# Fitting a minibinder to RuvC, swap by swap

Let's begin with a tryptophan. It sits in a helix of our target, the crossover junction endodeoxyribonuclease RuvC from Phycisphaerae, and shares the binding site with hydrophobic loop residues and a few charged side chains. Facing it is a minibinder of 63 residues.

The target: MRVLGIDPGLRLTGFGCVEGGTEPMSPPEFVDAGVVRLAPGSGPTPSVPTRLGELERDLTEIIKQNQPELIAIEALFSHPDHPFTAVQMAHARGVILLVAHRSGASIVELPPADVKRALTGSGQAKKGQIQASVARILGMNEVPKPADIADALAIAIAARWQALLPAGIRRPGVYDRPRC

The starting binder: MSEEDKENMQAVLRILKKYAKKNGIPVSPDASLEEIKKAFAPYPEFSMAHDLIWIGEEYLARN

Predicted starting complex, target first:
């Protein structure tokens, strides 16, 4: 099973792809990872529509190259103290969901606690613990950087773990969506 | 506990026992979830086993 995890953002969107056997708890292997850079470090920040267009194009190519069976994203929280960040994140997530849908891959959204638990055994793990677990699980000599890559790989690992479980044990997200 | 929950719990135990055997962690064939949890406790690196134990504990808590 090949799984693409996506860590959305309007500055950087991370992606990570893993694969492995179909037995529960079978180890994942690294396939691919990278970032889509949507806000360059210098010069004018491109408009939101321009950045969304770039995200759509790059993600379409990433999906074409990786041929994932499952595409995974963390579930979005609404945070009262950061409403503009939530709106911008929703724009990126909308494009990701559309592109993933057009690819024909299955789509899952994972609660952040489920990602943390799959990677560390604790739903309260910190980012550094999750990133260290990514390196350990994939047999890497060092934590992947930038952090957006490690986070995207963590999402992919957690989603593959959930998808390998018998269907009745747990629902990690909305991957049995109604057909319209 | 529903019949579906009983089947899911049996699947949890079966997967955990198979994984313990594969990794040289001794558990009896009739081990309870609590006994399996104790067997994995020294090994925090088996994060997915701890997650599955947590899932099994959720089924017990619903009853």
């Amino acid at each position: 099973m090949r799984v693409l995890g996506i860590d959305p953002g309007l500055r950087l969107t991370g992606f990570g792809c893993v694969e492995g056997g179909t037995e529960p708890m079978s180890p994942p292997e690294f396939v691919d990872a990278g970032v889509v850079r949507l806000a360059p470090g210098s010069g004018p920040t491109p408009s939101v529509p321009t950045r969304l267009g770039e995200l759509e194009r790059d993600l379409t190519e990433i999906i074409k190259q990786n041929q994932p069976e499952l595409i995974a994203i963390e579930a979005l929280f609404s945070h009262p103290d950061h409403p503009f960040t939530a709106v911008q994140m929703a724009h990126a997530r909308g494009v990701i969901l559309l592109v993933a849908h057009r690819s024909g891959a299955s789509i899952v959204e994972l609660p952040p606690a489920d990602v943390k638990r799959a990677l560390t055994g604790s739903g309260q793990a910190k980012k550094g613990q999750i990133q260290a677990s990514v390196a350990r699980i994939l047999g890497m000599n060092e934590v992947p950087k930038p952090a957006d890559i490690a986070d995207a790989l963590a999402i992919a690992i957690a989603a593959r773990w959930q998808a390998l479980l018998p269907a009745g044990i747990r629902r990690p997200g909305v991957y049995d969506r109604p057909r319209c | 506990m529903s019949e579906e929950d009983k089947e899911n719990m049996q699947a949890v135990l079966r997967i955990l026992k198979k994984y313990a055997k594969k990794n040289g962690i001794p558990v009896s064939p009739d081990a309870s979830l609590e006994e399996i949890k104790k067997a994995f406790a020294p090994y925090p690196e088996f994060s997915m086993a701890h997650d599955l134990i947590w899932i099994g504990e959720e089924y017990l808590a619903r009853n």

That tryptophan is W161. The binder's third helix lies against it and the target stretch from R117 to T120, while its first helix meets the target loops around M25 and I169. Every structure and binding effect here is computed, and none is measured. Each trial makes one or two swaps in the working design, meaning the best binder so far, and is judged against it.

## Trial 1: Positions 16 and 52

What L to F at position 16 and L to D at position 52 produce together is much weaker predicted binding. Binder L16, in the first helix, only grazes target M25, whereas L52, in the third, rests against M25 and W161. The variant cannot be placed reliably. A charge on that hydrophobic patch is a plausible cause, but we cannot separate the swaps.

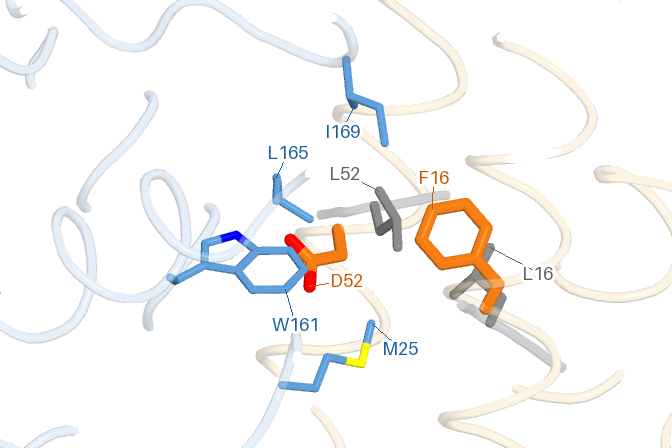
L to F at 16 and L to D at 52, overlaid on the earlier pose, with old side chains gray, new ones orange, and target residues including M25 and W161 blue. Throughout, dashed lines are the polar contacts of just the one model drawn; only those that persist from model to model count as bonds in the text.

## Trial 2: Position 45

E to A at position 45 is expected to leave affinity about the same. This binder loop residue hydrogen bonds to target R136 through its backbone, which alanine does too, while adding some packing. That may be why the glutamate is dispensable. We keep the starting design.

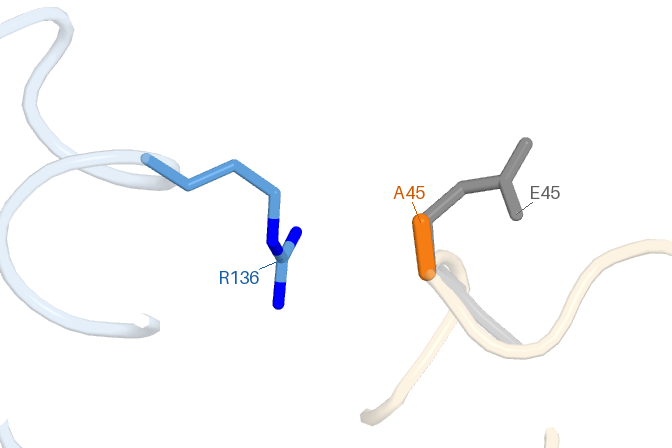
E to A at 45, beside target R136.

## Trial 3: Position 48

Relative to the working design, M to Y at position 48 makes the modelled interaction far weaker. The methionine, in the binder's third helix, lies against target W161. With tyrosine no dependable arrangement emerges, perhaps because a rigid ring cannot fit where a flexible chain does.

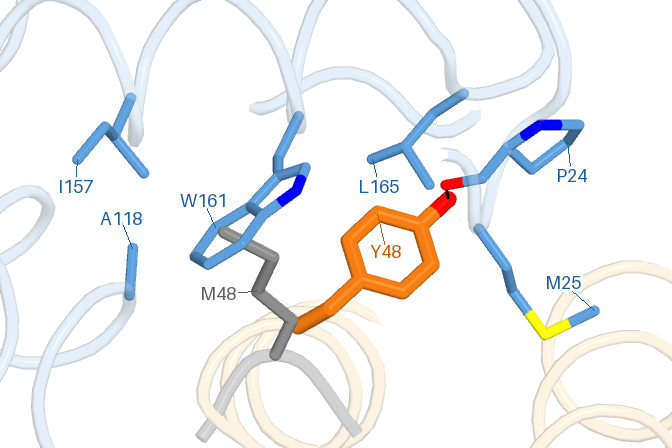
M to Y at 48, with target M25, A118 and W161.

## Trial 4: Positions 19 and 47

The variant with Y to F at position 19 and S to P at position 47 is predicted to be a better binder. Binder F19 keeps the first helix's contact with target M25. Proline gives up serine's hydrogen bonds to the backbone of target A118 and L119, but still nestles against L119 and T120. It may steady the third helix, though either swap could be responsible. We carry both forward.

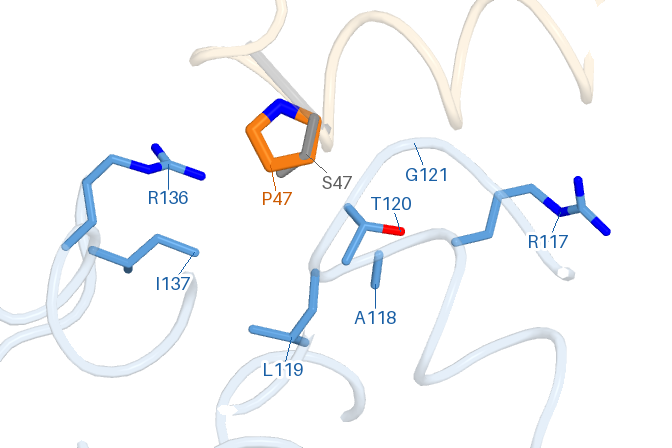
S to P at 47, with target A118, L119 and T120.

## Trial 5: Position 19

F to I at position 19: a probable impairment, and a large one. Isoleucine still reaches target M25, but binder I15 loses target P24, and binder L52 loses M25. The ring seems to support the surrounding packing in a way a short, branched chain cannot.

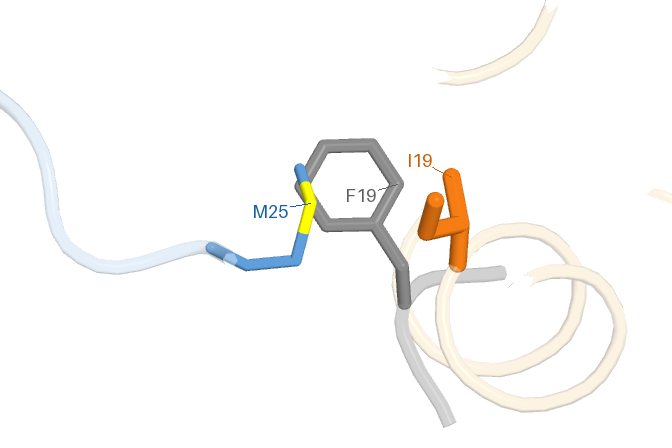
F to I at 19, beside target M25.

## Trial 6: Position 52

What L to R at position 52 produces is far weaker predicted binding. Leucine's fit against target M25 and W161 gives way to a complex too uncertain to interpret. A long, charged side chain is presumably a poor match for those nonpolar surfaces.

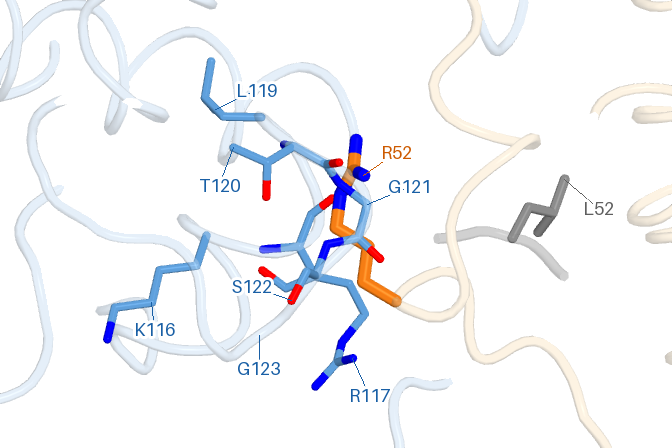
L to R at 52, overlaid on the earlier pose, with target R117, L119 and T120.

## Trial 7: Positions 45 and 52

E to Q at position 45, with L to I at position 52, is expected to lower affinity sharply. Without a trustworthy pose, we cannot follow the loop's bond to target R136 or the contacts with target M25 and W161. Since position 45 tolerates alanine, suspicion falls on isoleucine's different branching, though this trial doesn't isolate it.

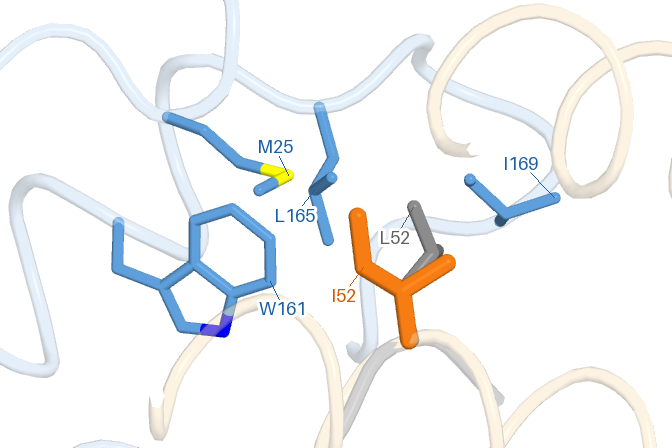
L to I at 52, with target M25, W161, L165 and I169.

## Trial 8: Position 54

Relative to the working design, W to F at position 54 makes the computed interaction neither stronger nor weaker. From the third helix, either ring leans on target R117, so a smaller aromatic face appears sufficient. The tryptophan stays.

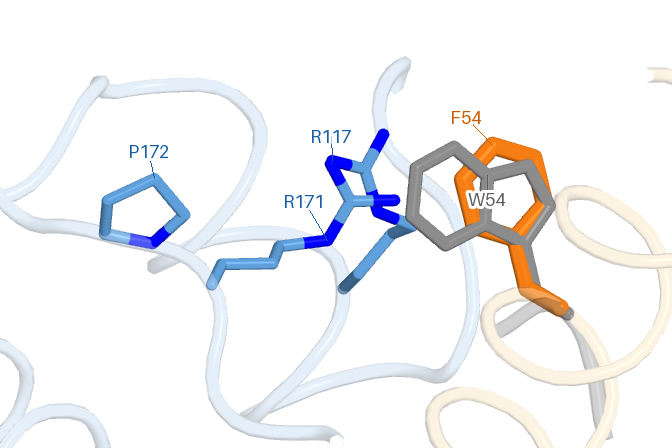
W to F at 54, with target R117, R171 and P172.

## Trial 9: Position 50

The variant with H to N at position 50 is predicted to be a worse binder. Both side chains merely brush target G121 from the third helix, and binder N8 and Y59 even gain contact with target I169. The contacts don't explain this loss.

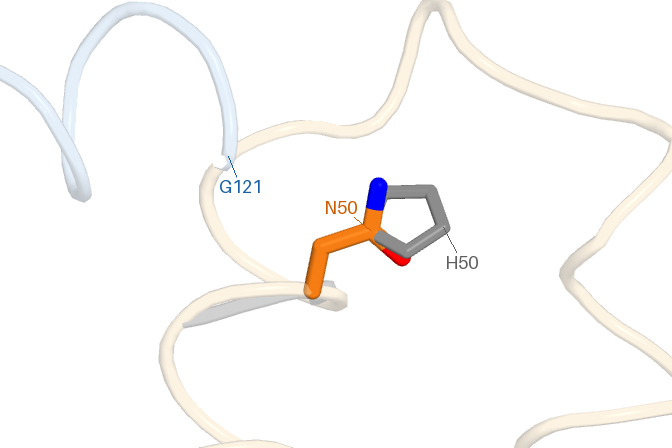
H to N at 50, near target G121.

## Trial 10: Position 47

P to V at position 47: a probable wash. Valine covers target L119 and T120 as proline does, and binder R62 picks up target P172. Proline's ring is apparently not essential, but it remains in the working design.

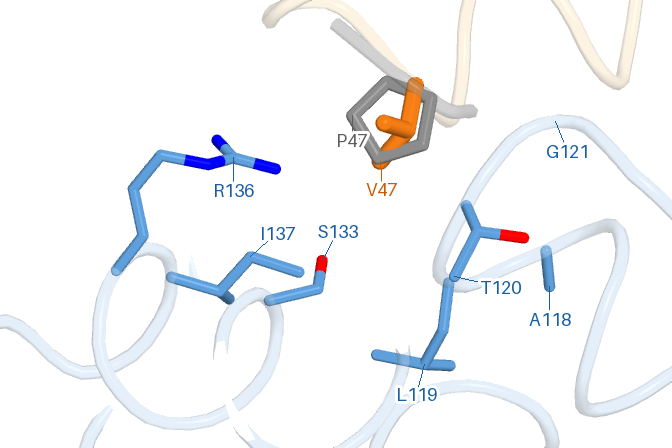
P to V at 47, with target L119 and T120.

## Trial 11: Position 19

What F to M at position 19 produces is weaker predicted binding. Methionine touches target W161 as well as M25, and binder K18 and K22 gain contacts with M25. Yet binder L52 loses M25, as it does with isoleucine at 19. Added contacts seem not to replace the aromatic ring.

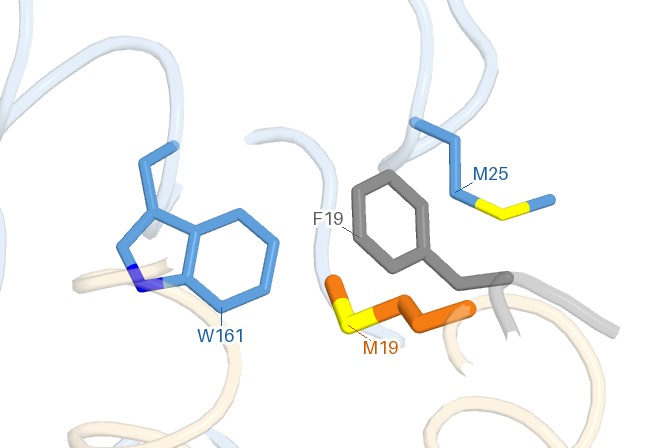
F to M at 19, with target M25 and W161.

## Trial 12: Position 52

L to E at position 52 is expected to lower affinity greatly. The binder again finds no convincing placement. A carboxylate is costly to pull out of water, and probably offers target M25 and W161 little in exchange for leucine's hydrophobic contact.

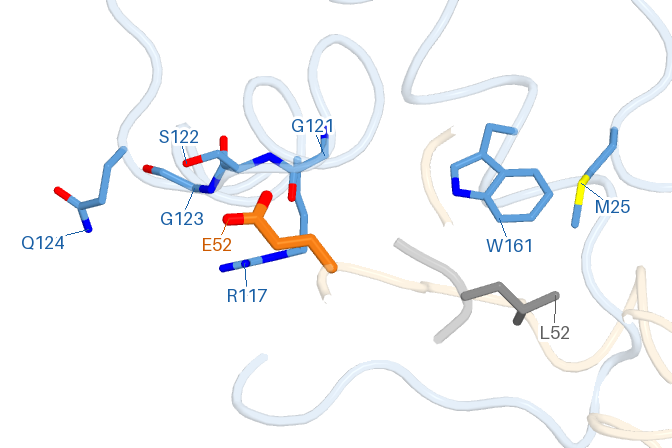
L to E at 52, overlaid on the earlier pose, with target M25, R117 and W161.

## Trial 13: Position 51

Relative to the working design, D to A at position 51 makes the modelled interaction stronger. The aspartate, in the third helix, looks useful: it touches target R117, hydrogen bonds to W161 and forms a salt bridge with R171. Alanine simply sits against R117 and W161.

The neighbors adjust too. Binder M48 gains target M25, binder N8 and Y59 gain target I169, and binder L52 eases away from M25 and W161. Perhaps the aspartate's polar bonds don't repay the cost of burying it, and a small side chain lets the helix settle. We carry the alanine forward.

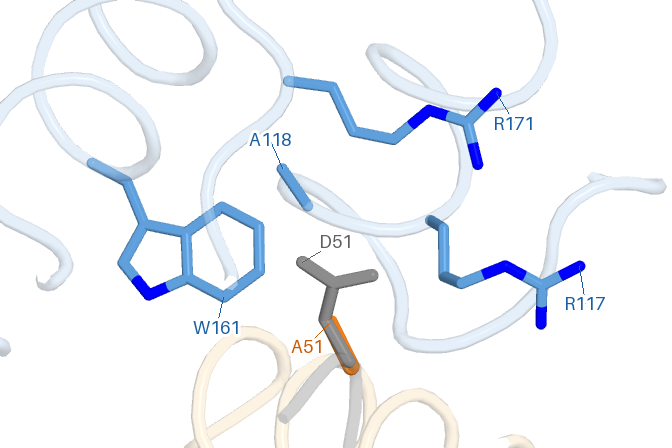
D to A at 51, with target R117, W161 and R171.

## Trial 14: Position 59

The variant with Y to I at position 59 is predicted to be a better binder. Late in the third helix, tyrosine rests on target I169, while isoleucine hardly reaches it. The contacts offer no clear reason for the gain. Isoleucine joins the working design.

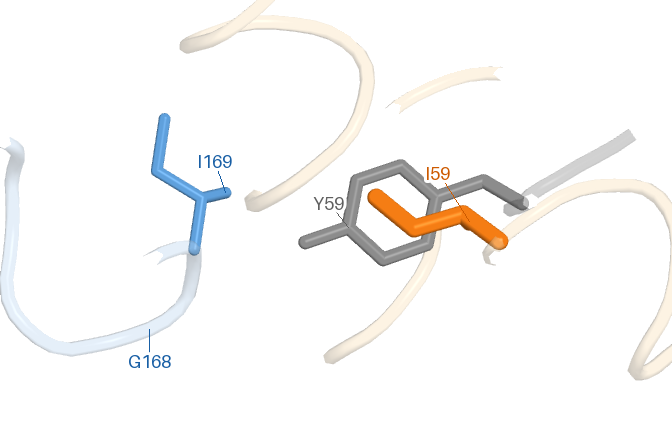
Y to I at 59, near target G168 and I169.

## Trial 15: Position 55

I to L at position 55: probably no real change. Leucine keeps this third-helix position's contact with target R171 and adds W161, without a predicted benefit. Either aliphatic shape seems acceptable, and we keep isoleucine.

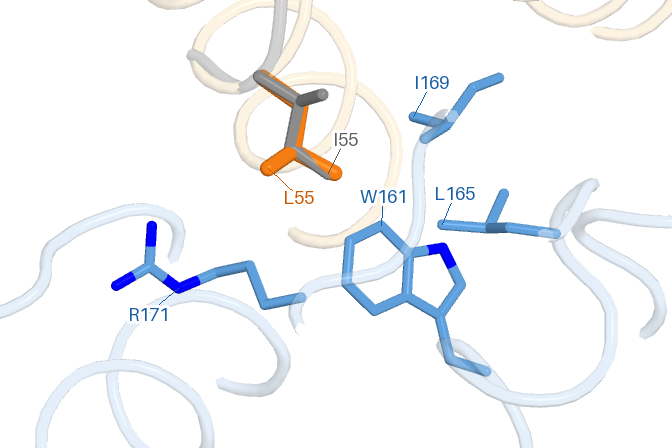
I to L at 55, with target W161 and R171.

## Trial 16: Positions 51 and 55

What A to F at position 51 and I to W at position 55 produce is much weaker predicted binding. Phenylalanine extends alanine's contacts to target D114, A118 and R171. Tryptophan keeps target R171, touches I169 and hydrogen bonds to its backbone. So much bulk may crowd the interface, although we cannot blame either swap alone.

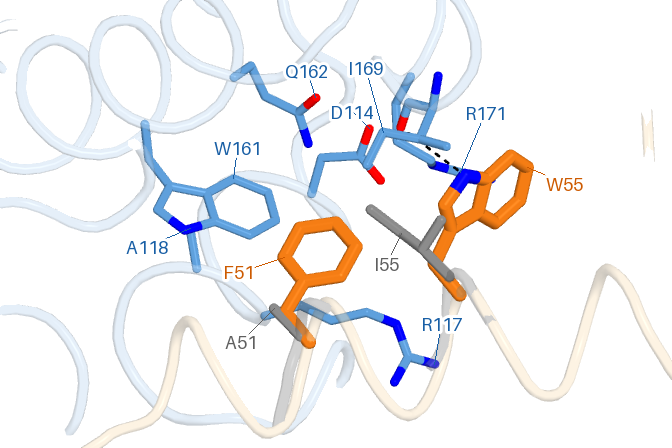
A to F at 51 and I to W at 55, with target R117, W161, I169 and R171.

## Trial 17: Position 52

L to F at position 52 is expected to lower affinity steeply. By now the leucine only skims target M25, W161, L165 and I169, yet phenylalanine leaves the binder's placement unresolved. Being hydrophobic is apparently not enough here, and size and shape probably matter too.

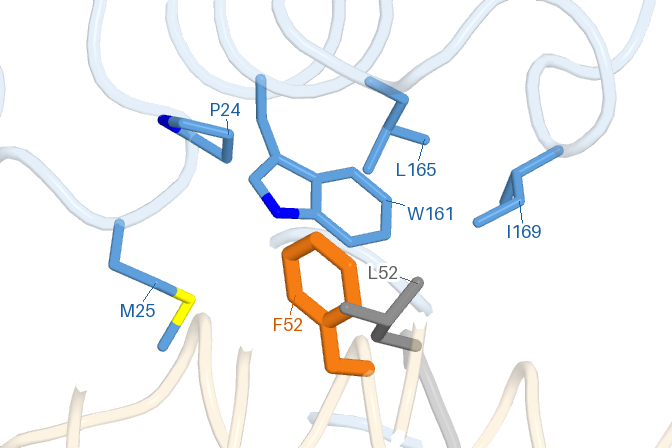
L to F at 52, with target M25, W161, L165 and I169.

## What this target wants from a binder

The best design overall carries Y to F at position 19, S to P at position 47, D to A at position 51 and Y to I at position 59. It is predicted to bind far better than the start, with a confidently modelled interface.

Its sequence: MSEEDKENMQAVLRILKKFAKKNGIPVSPDASLEEIKKAFAPYPEFPMAHALIWIGEEILARN

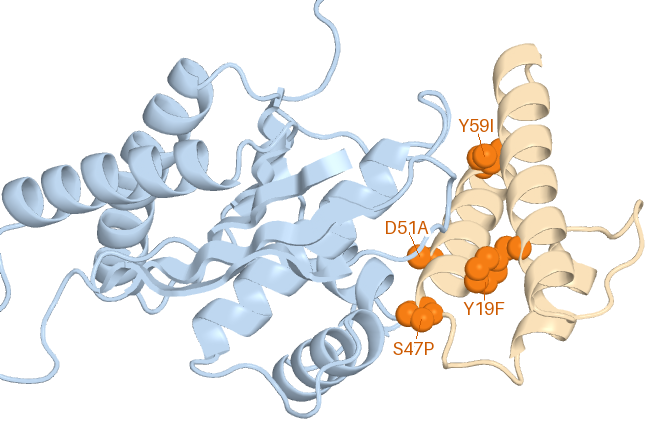
The final complex, with the target pale blue, the binder pale orange and the side chains that differ from the start as orange spheres.

On the binder's first helix, the predictions favor an aromatic ring at 19, against target M25. Binder N8 and V12 meet target I169, binder I15 meets target P24, M25 and P166, and binder K18 pairs with target E23, though no trial tests these positions.

On the third helix, they favor compact proline or valine at 47 against target L119 and T120, methionine at 48 against target M25 and W161, and a small alanine at 51 against target R117 and W161. An aromatic at 54 and isoleucine or leucine at 55 cover the target's arginines. Leucine is preferred at 52, histidine at 50 and isoleucine at 59, even though their contacts are light.

The predictions argue against charge or a different shape at 52, tyrosine at 48, losing the ring at 19, and large aromatics at 51 and 55 together. Around this target's tryptophan, they favor modest, well-fitting nonpolar side chains over simply making more contacts.